The target is a protein with a MerR-type helix-turn-helix domain, a fold best known from bacterial transcription regulators that bind DNA. The sequence shown may be one domain of it.

Target sequence: MTQTTSSPASAPHSEAHRDGPLPRQRRTYTIGELAKMFEVTNRTIRFYEQEGLLAPERRGQTRIYSEKDRVRLKLTLRGKRLGFSLAEIREVVMMYDAMPDGNRRQLKRLLEILANKRADLEQQLEDIRLMQLDIDDVERRARDVLASLGDEAND

The binder is a nanobody, a single antibody domain that meets its target mainly through three loops, CDR1, CDR2 and CDR3. Residues are numbered sequentially along each chain, not by an antibody scheme.

Starting nanobody: QVQLQESGGGLVQAGGSLRLSCAASGNTYNIDFMGWYRQAPGKEREFVAGILLDMFTLYADSVKGRFTISRDNAKNTVYLQMNSLKPEDTAVYYCAVAYFGGGSPRGAMDYWGQGTQVTVSS

Here is the predicted structure of the unmutated complex.
Amino acid sequence: MTQTTSSPASAPHSEAHRDGPLPRQRRTYTIGELAKMFEVTNRTIRFYEQEGLLAPERRGQTRIYSEKDRVRLKLTLRGKRLGFSLAEIREVVMMYDAMPDGNRRQLKRLLEILANKRADLEQQLEDIRLMQLDIDDVERRARDVLASLGDEAND
Amino acid sequence: QVQLQESGGGLVQAGGSLRLSCAASGNTYNIDFMGWYRQAPGKEREFVAGILLDMFTLYADSVKGRFTISRDNAKNTVYLQMNSLKPEDTAVYYCAVAYFGGGSPRGAMDYWGQGTQVTVSS
Repeated sequence: MTQTTSSPASAPHSEAHRDGPLPRQRRTYTIGELAKMFEVTNRTIRFYEQEGLLAPERRGQTRIYSEKDRVRLKLTLRGKRLGFSLAEIREVVMMYDAMPDGNRRQLKRLLEILANKRADLEQQLEDIRLMQLDIDDVERRARDVLASLGDEAND
Repeated sequence: QVQLQESGGGLVQAGGSLRLSCAASGNTYNIDFMGWYRQAPGKEREFVAGILLDMFTLYADSVKGRFTISRDNAKNTVYLQMNSLKPEDTAVYYCAVAYFGGGSPRGAMDYWGQGTQVTVSS
């Protein structure tokens, strides 16, 4: 089943550059367009810019975001959803910045990052399961005490 | 929802080139994987090339060095430039997309195009 989202604006063009002048300008975005596209606030986008994850161009007082910035924001939000720290998110974004067409080594590094996060999540699930067992034990002991006190004594 | 339309298939002599296009419409900005698969008569559908997380271009070993995948985000279009074509490249080529967390079975594509025929004569 596909996830339903708001209809986005027209998609940006590819990163490929051609020899000679381009017939049209590269796709750019306002902060409001990016915010709507990814269903986040302008404040969220400005926070990631402050953290160095986005690098908009300034034209007067207006921030103009590139196609690279759209990808950086997408990667950031994917990492946030998976519970990555800001430092982990920065590593993925820097990977994109350094080699936009990744290679086998970069893909293996991404797989290592994901494996570490999966192990972290599995540990969290185990901790929750153990807490549930502790709750069960406390409940059992409490019910035993209640039974030893009798109904009329307690009501 | 995403709709995919392939074009650019046809008949070509061995050693020749074709450029396939896949135009996507609908909710295209959150696509995590977009790429090409192919299916020859009597064979299973196989991966050809794809773009993962807007970061990685991936190729099947059989097409490396001959095929190039690219994306024009302004047109929501992915291209497959196929050079040095061989008769064994003959197949129906399908465009496919996936969203991570999209609800499809693990490893399955969320949407497929209808396919475009590529025929390479010897």

Every structure and every outcome here comes from computation; nothing has been measured in the laboratory.

The site on the target is mostly helical, with two characters. One part is rich in positive charge: Arg70, Lys74, Arg78 and Arg81. The other is more apolar: Leu75, Met95, Tyr96, Leu107 and Leu110, with a loop from Met99 to Asn103 alongside. In the starting model, the nanobody's CDR1 and CDR2 do most of the work. Asp32 and Asp54 form salt bridges with the basic residues, while Met55 and Phe56 pack against the apolar part. CDR3 adds little beyond a backbone hydrogen bond from Phe100 to target Arg81.

Each mutant below is built on the parent sequence, meaning the best design so far. An edit is carried forward only if its mutant is predicted to improve on that parent.

Mutant 1: Met55Phe

The edit is Met55Phe, in the middle of CDR2. Predicted binding is improved relative to the parent sequence, so Phe55 is carried forward.

In the parent, Met55 packs on target Leu75, Met95 and Tyr96, and its backbone hydrogen-bonds with the backbone of Gly102. Phe55 keeps all three packing partners and adds Pro100 and Gly102, although that backbone bond is no longer seen. The pose shifts, and the neighboring Leu53 now packs on Leu75. A likely reason for the gain is that a flat, apolar aromatic ring covers more of this mostly apolar patch than the thinner methionine chain.

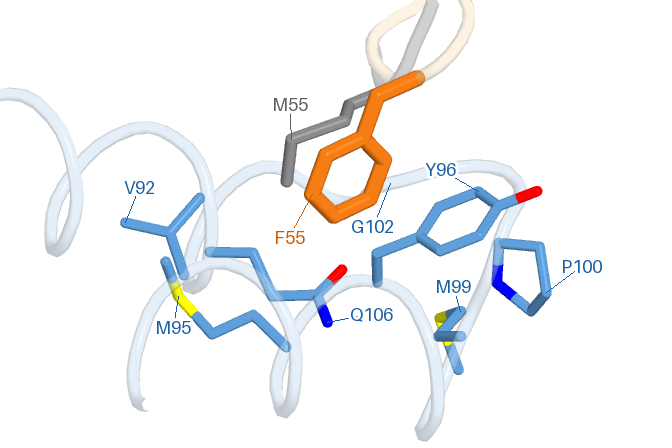
Met55Phe in close-up, with the old side chain gray, the new one orange, and target residues including Leu75's neighbors Met95, Tyr96 and Pro100 in blue. Dashes in these pictures mark polar contacts in a single prediction; the description keeps to bonds found in a majority of the models.

Mutant 2: Asp32Trp/Phe100Glu

The binder is altered by Asp32Trp in CDR1 and Phe100Glu in CDR3. Its predicted grip on the target is loosened greatly, and the parent sequence stays as it was.

Before the edits, Asp32 forms a salt bridge with target Arg78 and packs on it, while the backbone of Phe100 hydrogen-bonds to Arg81. With both edits in place, the model settles on no reliable arrangement, so there are no new contacts to interpret. Losing the negative charge opposite Arg78 probably hurts, but the two edits arrive together and their effects can't be separated.

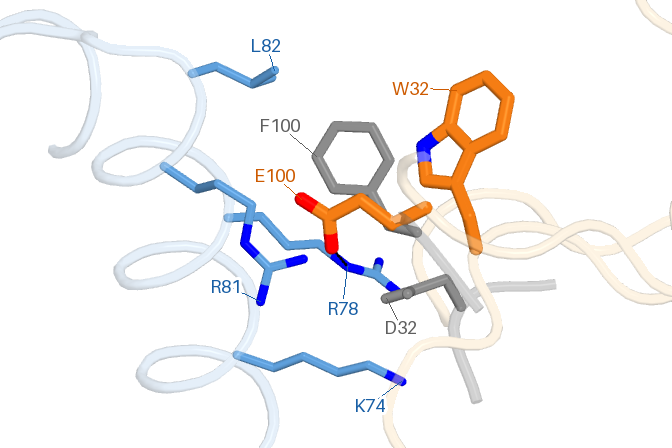
Asp32Trp and Phe100Glu, shown with target residues Lys74, Arg78, Arg81 and Leu82.

Mutant 3: Gly101Phe

Modeling suggests that, upon Gly101Phe in CDR3, the binder gains affinity for the target. Phe101 joins the parent sequence.

Gly101 has no side chain to offer and makes only marginal contact with target Arg81. Phe101 packs on Arg78, Arg81 and Leu82, giving CDR3 a real foothold. The pose shifts too: Leu52 now reaches Leu107, and the backbones of Phe55 and Thr57 both hydrogen-bond with that of Gly102. Asp32 gives up its packing on Arg78 but keeps a salt bridge there. The likeliest benefit is simply size, with a large apolar side chain filling space that glycine leaves open.

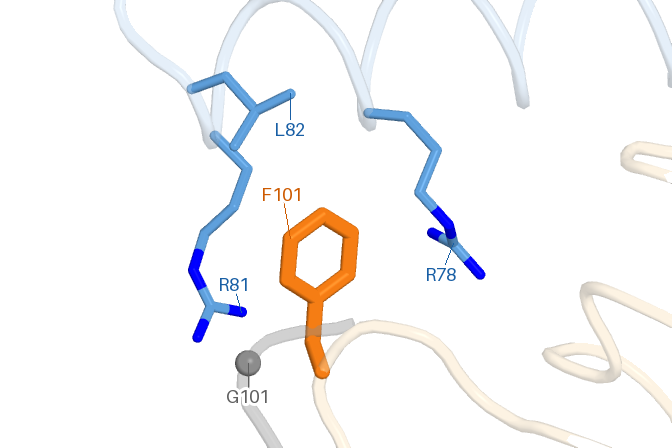
Gly101Phe, shown with target residues Arg78, Arg81 and Leu82.

Mutant 4: Leu53Tyr/Thr57Leu

Engineered together into the parent sequence, the CDR2 edits Leu53Tyr and Thr57Leu are predicted to loosen binding to the target by a wide margin. Neither is kept.

Leu53 starts out packed on target Leu75; Tyr53 still touches Leu75 and adds Arg78. Thr57 starts with a backbone hydrogen bond to Gly102; Leu57 instead packs on Asp101. The pose shifts, costing Leu52 its contact with Leu107 and Phe56 its contact with Gly102. An apolar leucine against a charged aspartate is a poor match, which may contribute, but the pair doesn't reveal which edit matters more.

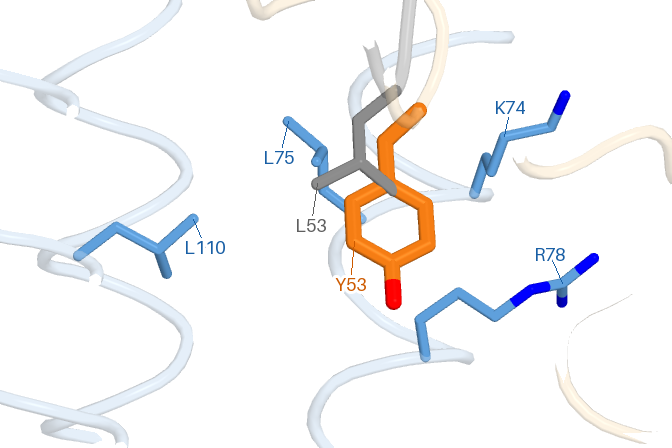
Leu53Tyr, shown with target residues Lys74, Leu75, Arg78 and Leu110.

Mutant 5: Tyr29Met

The edit is Tyr29Met, in CDR1. Predicted binding is essentially unchanged relative to the parent sequence, which keeps its tyrosine.

Tyr29 packs on target Met37, and Met29 does the same. Both side chains are large and largely apolar, so it is reasonable that either can cover this methionine. The aromatic ring seems to bring no special advantage here.

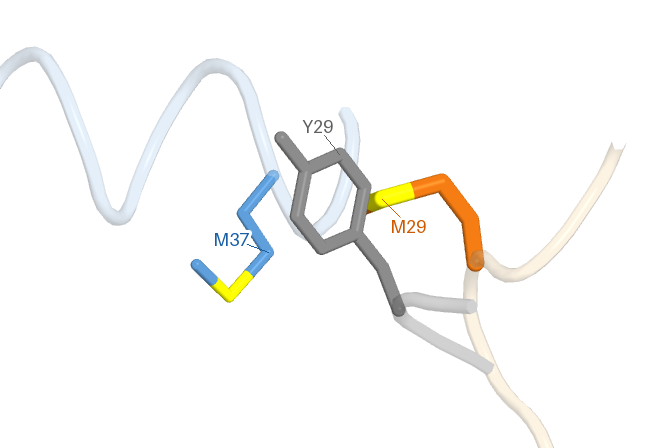
Tyr29Met, shown with target residue Met37.

Mutant 6: Asp54Leu

The binder is altered by Asp54Leu, in CDR2. Its grip on the target is expected to be loosened, and Asp54 is retained.

Asp54 forms salt bridges with target Arg70 and Lys74 and also packs on Val71. Leu54 still packs on all three residues in a shifted pose, so contact as such isn't lost. What disappears is the negative charge. The likely lesson is that touching two basic residues is not enough; the side chain here should also balance their charge.

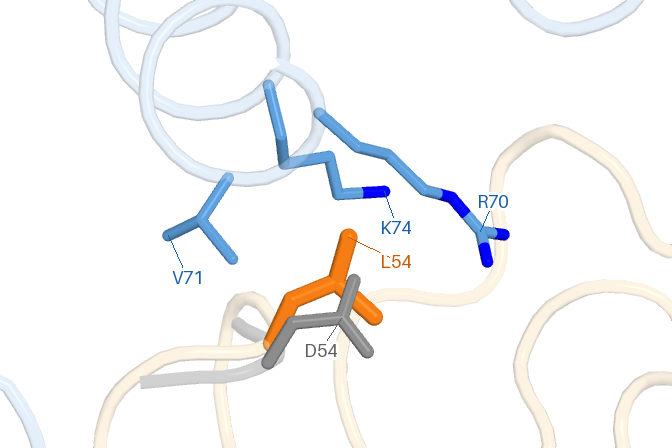
Asp54Leu, shown with target residues Arg70, Val71 and Lys74.

Mutant 7: Phe56Tyr

Modeling suggests that, upon Phe56Tyr in CDR2, the binder loses much of its affinity for the target. The parent sequence keeps Phe56.

Phe56 packs on target Gly102, Gln106, Leu107 and Leu110. In the mutant the nanobody takes up a different pose, where Tyr56 packs on Asp19, Gly20, Met99 and Leu107 instead. Tyrosine is close to phenylalanine in size and shape but carries a polar hydroxyl, which may be unwelcome beside the two leucines. That is an inference; the contacts show only that the original arrangement is abandoned.

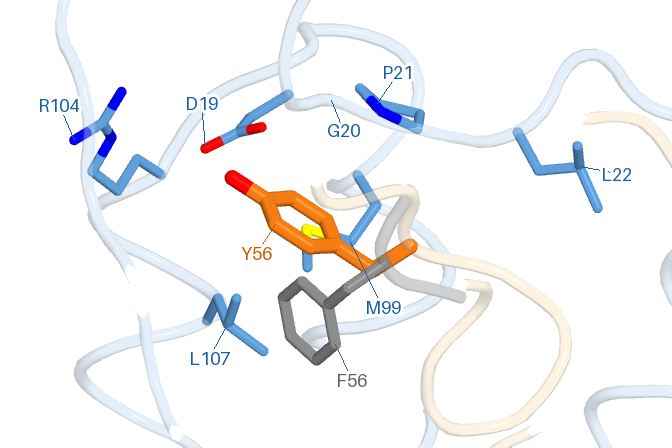
Phe56Tyr, with the old binder laid onto the new pose and target residues including Asp19, Gly20, Met99 and Leu107.

Mutant 8: Phe56Lys/Phe101Tyr

Engineered into the parent sequence, Phe56Lys in CDR2 and Phe101Tyr in CDR3 are together predicted to loosen binding severely. Both positions stay phenylalanine.

Phe56 packs on Gly102, Gln106, Leu107 and Leu110 of the target, and Phe101 on Arg78, Arg81 and Leu82. The model finds no dependable placement for the double mutant. A charged lysine is a poor substitute for an apolar ring near Leu107 and Leu110, so it is a plausible contributor. The share due to Tyr101 remains unknown.

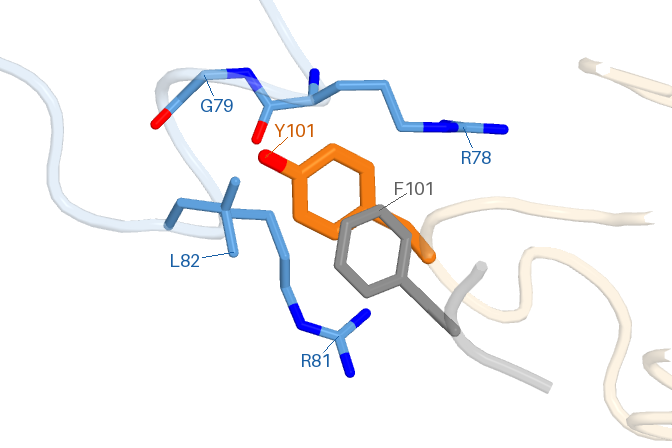
Phe101Tyr, laid onto the earlier design's pose with target residues Arg78, Gly79, Arg81 and Leu82.

Mutant 9: Phe55Tyr

The edit is Phe55Tyr, in the middle of CDR2. The call is that binding stays about level with the parent sequence, and Phe55 remains in place.

Phe55 packs on target Leu75, Met95, Tyr96 and Gly102, with a backbone hydrogen bond to Gly102. Tyr55 preserves all of this, also packs on Pro100, and uses its side chain to hydrogen-bond to the backbone of Met95 and Tyr96. In the shifted pose, however, Asp54 no longer packs on Val71. The ring is what the two residues share, and it appears to matter more than the added hydroxyl.

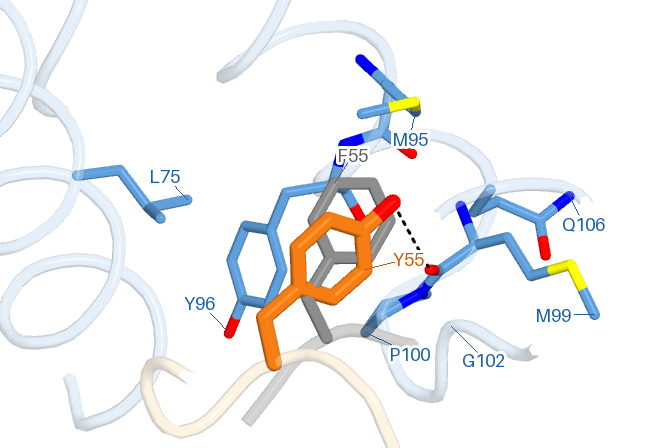
Phe55Tyr, shown with target residues including Leu75, Met95, Tyr96 and Pro100.

Mutant 10: Phe55His

The binder is altered by Phe55His, at the same CDR2 position. Its modeled grip on the target is loosened drastically, so the parent sequence is unchanged.

The phenylalanine's packing on Leu75, Met95, Tyr96 and Gly102 has no trustworthy replacement, because the mutant yields no clear pose. Histidine is also aromatic, but its ring is smaller and more polar, which probably makes it a weaker partner for this largely apolar patch.

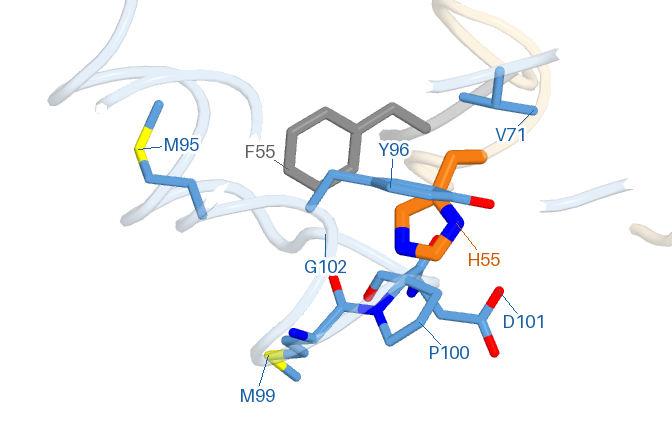
Phe55His, laid onto the earlier design's pose with target residues including Met95, Tyr96, Pro100 and Gly102.

Mutant 11: Asn30Ile/Asp32Phe

Modeling suggests that, upon Asn30Ile and Asp32Phe in CDR1, the binder loses affinity for the target heavily. Neither edit is carried forward.

Asn30 contributes a backbone hydrogen bond to target Arg78, and Asp32 makes salt bridges with Lys74 and Arg78. No convincing pose emerges for the mutant. Phenylalanine can't supply the negative charge that Asp32 offers two basic residues, a probable part of the problem. The role of Ile30 can't be isolated.

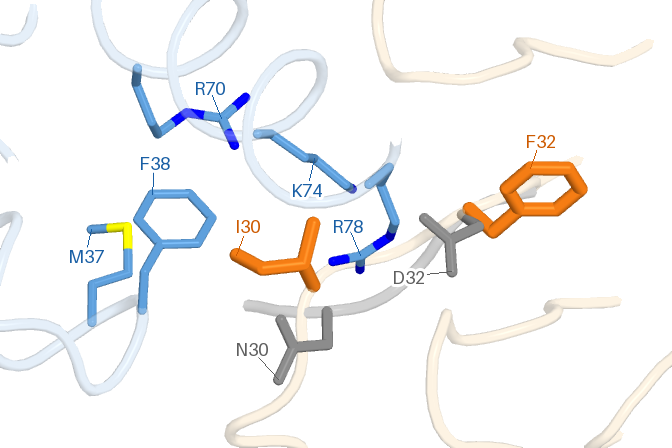
Asn30Ile and Asp32Phe, laid onto the earlier design's pose with target residues including Arg70, Lys74 and Arg78.

Mutant 12: Leu53Arg

Engineered into the parent sequence, the CDR2 edit Leu53Arg is predicted to loosen binding dramatically. Leu53 stays.

Leu53 packs on target Leu75, one apolar side chain against another. Arg53 gives the model no stable answer about where the nanobody sits. The new side chain is long and positively charged, and this target surface already carries many positive charges, so repulsion is a sensible suspicion.

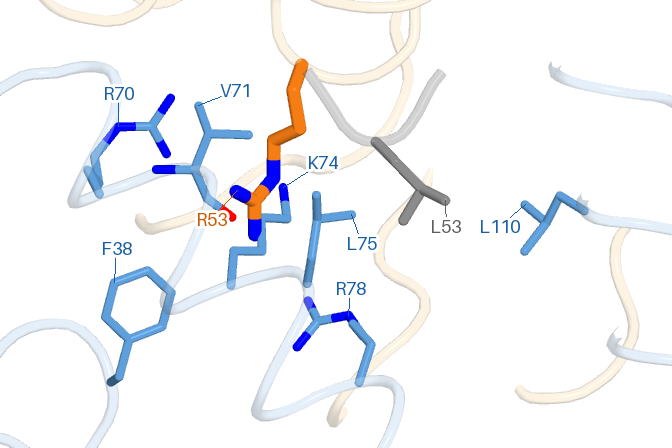
Leu53Arg, laid onto the earlier design's pose with target residues including Arg70, Lys74, Leu75 and Arg78.

Mutant 13: Asp32Gln/Phe55Trp

The edits are Asp32Gln in CDR1 and Phe55Trp in CDR2. Predicted binding is far weaker relative to the parent sequence, which carries on without them.

Asp32 begins with salt bridges to target Lys74 and Arg78; Phe55 begins packed on Leu75, Met95, Tyr96 and Gly102. The double mutant has no well-defined pose. Glutamine is polar but uncharged, so it can't form those salt bridges, which is a likely cost. Whether tryptophan is too large for position 55 remains open, since it is never modeled alone.

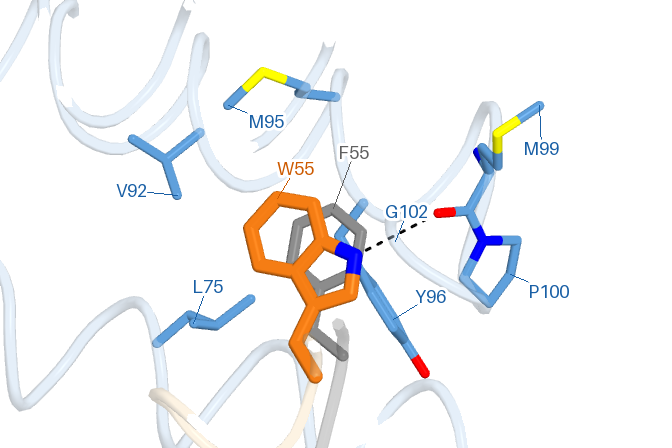
Phe55Trp, shown with target residues including Leu75, Met95, Tyr96 and Pro100.

Mutant 14: Leu53Phe

The binder is altered by Leu53Phe, in CDR2. Its computed grip on the target is loosened, and leucine is kept again.

Leu53 packs on target Leu75, whereas Phe53 leaves it and packs on Leu110. The pose shifts: Tyr29 gains a backbone hydrogen bond to Lys74, but Leu52 loses Leu107. Phenylalanine is apolar, so polarity isn't the issue. Its greater bulk may be what disturbs the neighboring contacts.

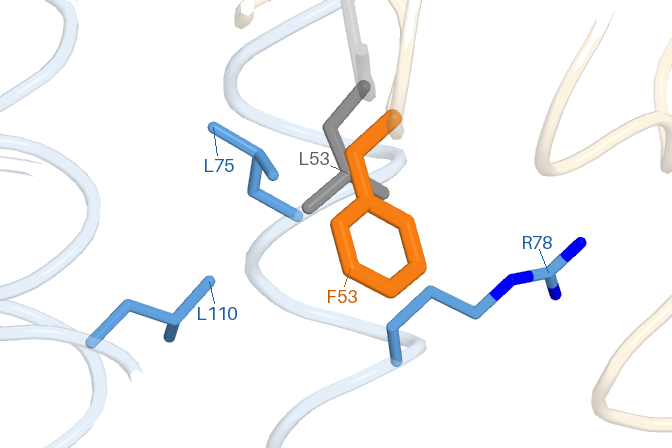
Leu53Phe, shown with target residues Leu75, Arg78 and Leu110.

Mutant 15: Phe56Ile/Met109Thr

Modeling suggests that, upon Phe56Ile in CDR2 and Met109Thr in CDR3, the binder gains affinity for the target. Both edits enter the parent sequence.

Phe56 packs on target Gly102, Gln106, Leu107 and Leu110; Ile56 packs on Asn103, Gln106 and Leu107. Position 109 has no steady contact with the target before or after. In the shifted pose, Asp32 packs on Arg78 and Asp54 on Lys74, while Leu52 loses Leu107 and Phe55 loses Met95 and Gly102 as packing partners. This trade doesn't clearly explain the improvement. Isoleucine does keep position 56 apolar, but the credit can't be divided between the edits.

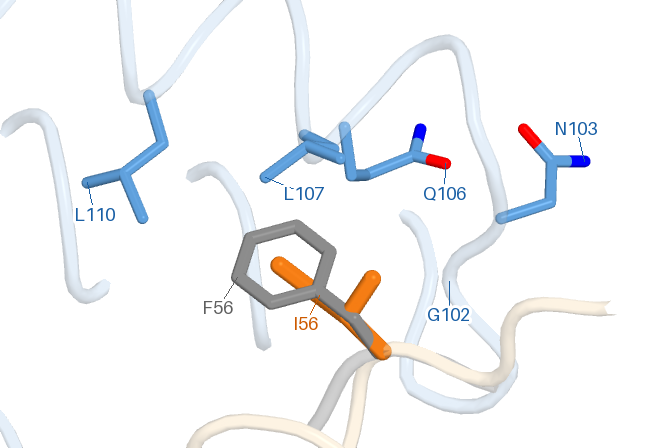
Phe56Ile, shown with target residues Gly102, Asn103, Gln106, Leu107 and Leu110.

The final design

This last mutant is the best design overall. It differs from the starting nanobody by Met55Phe, Phe56Ile, Gly101Phe and Met109Thr, and is predicted to bind far better than the start.

Final nanobody: QVQLQESGGGLVQAGGSLRLSCAASGNTYNIDFMGWYRQAPGKEREFVAGILLDFITLYADSVKGRFTISRDNAKNTVYLQMNSLKPEDTAVYYCAVAYFFGGSPRGATDYWGQGTQVTVSS

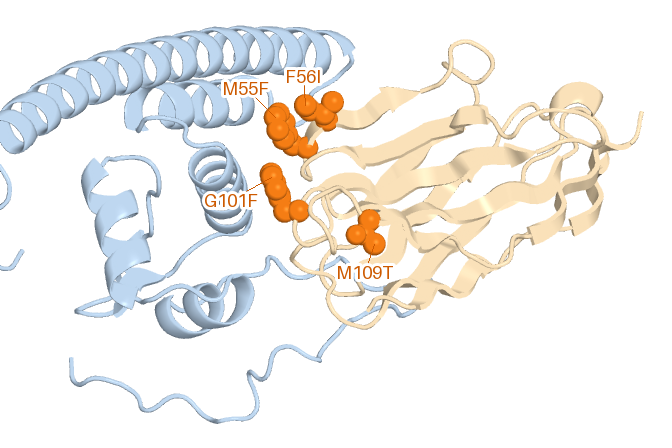
The whole final complex, with the target pale blue, the binder pale orange, and the side chains that differ from the start as orange spheres.

What this target wants from a binder

The predictions favor negative charge facing the target's basic helix. Asp54 pairs with Arg70 and Lys74, and replacing it with leucine weakens predicted binding even though packing survives. Asp32 pairs with Arg78. Tryptophan, phenylalanine and glutamine there all accompany large losses, but always beside a second edit, so its importance is likely rather than isolated.

CDR2 position 55 favors a phenylalanine or tyrosine ring over Leu75, Tyr96 and their neighbors. Histidine is strongly disfavored, and tryptophan is unresolved. Position 53 favors leucine: arginine is much worse and phenylalanine moderately worse, while tyrosine fails only in combination. Position 56 appears to want a purely apolar side chain near Leu107. Tyrosine alone fares badly, lysine fails in company, and isoleucine succeeds alongside Met109Thr.

In CDR3, position 101 rewards a large apolar side chain, with phenylalanine packing on Arg78, Arg81 and Leu82. In CDR1, position 29 is tolerant, accepting tyrosine or methionine over Met37.

Things to avoid are losing the acidic residues, placing positive charge in the CDR2 contact region, and assuming that similar side chains are interchangeable. One added hydroxyl is tolerated at position 55 but not at position 56.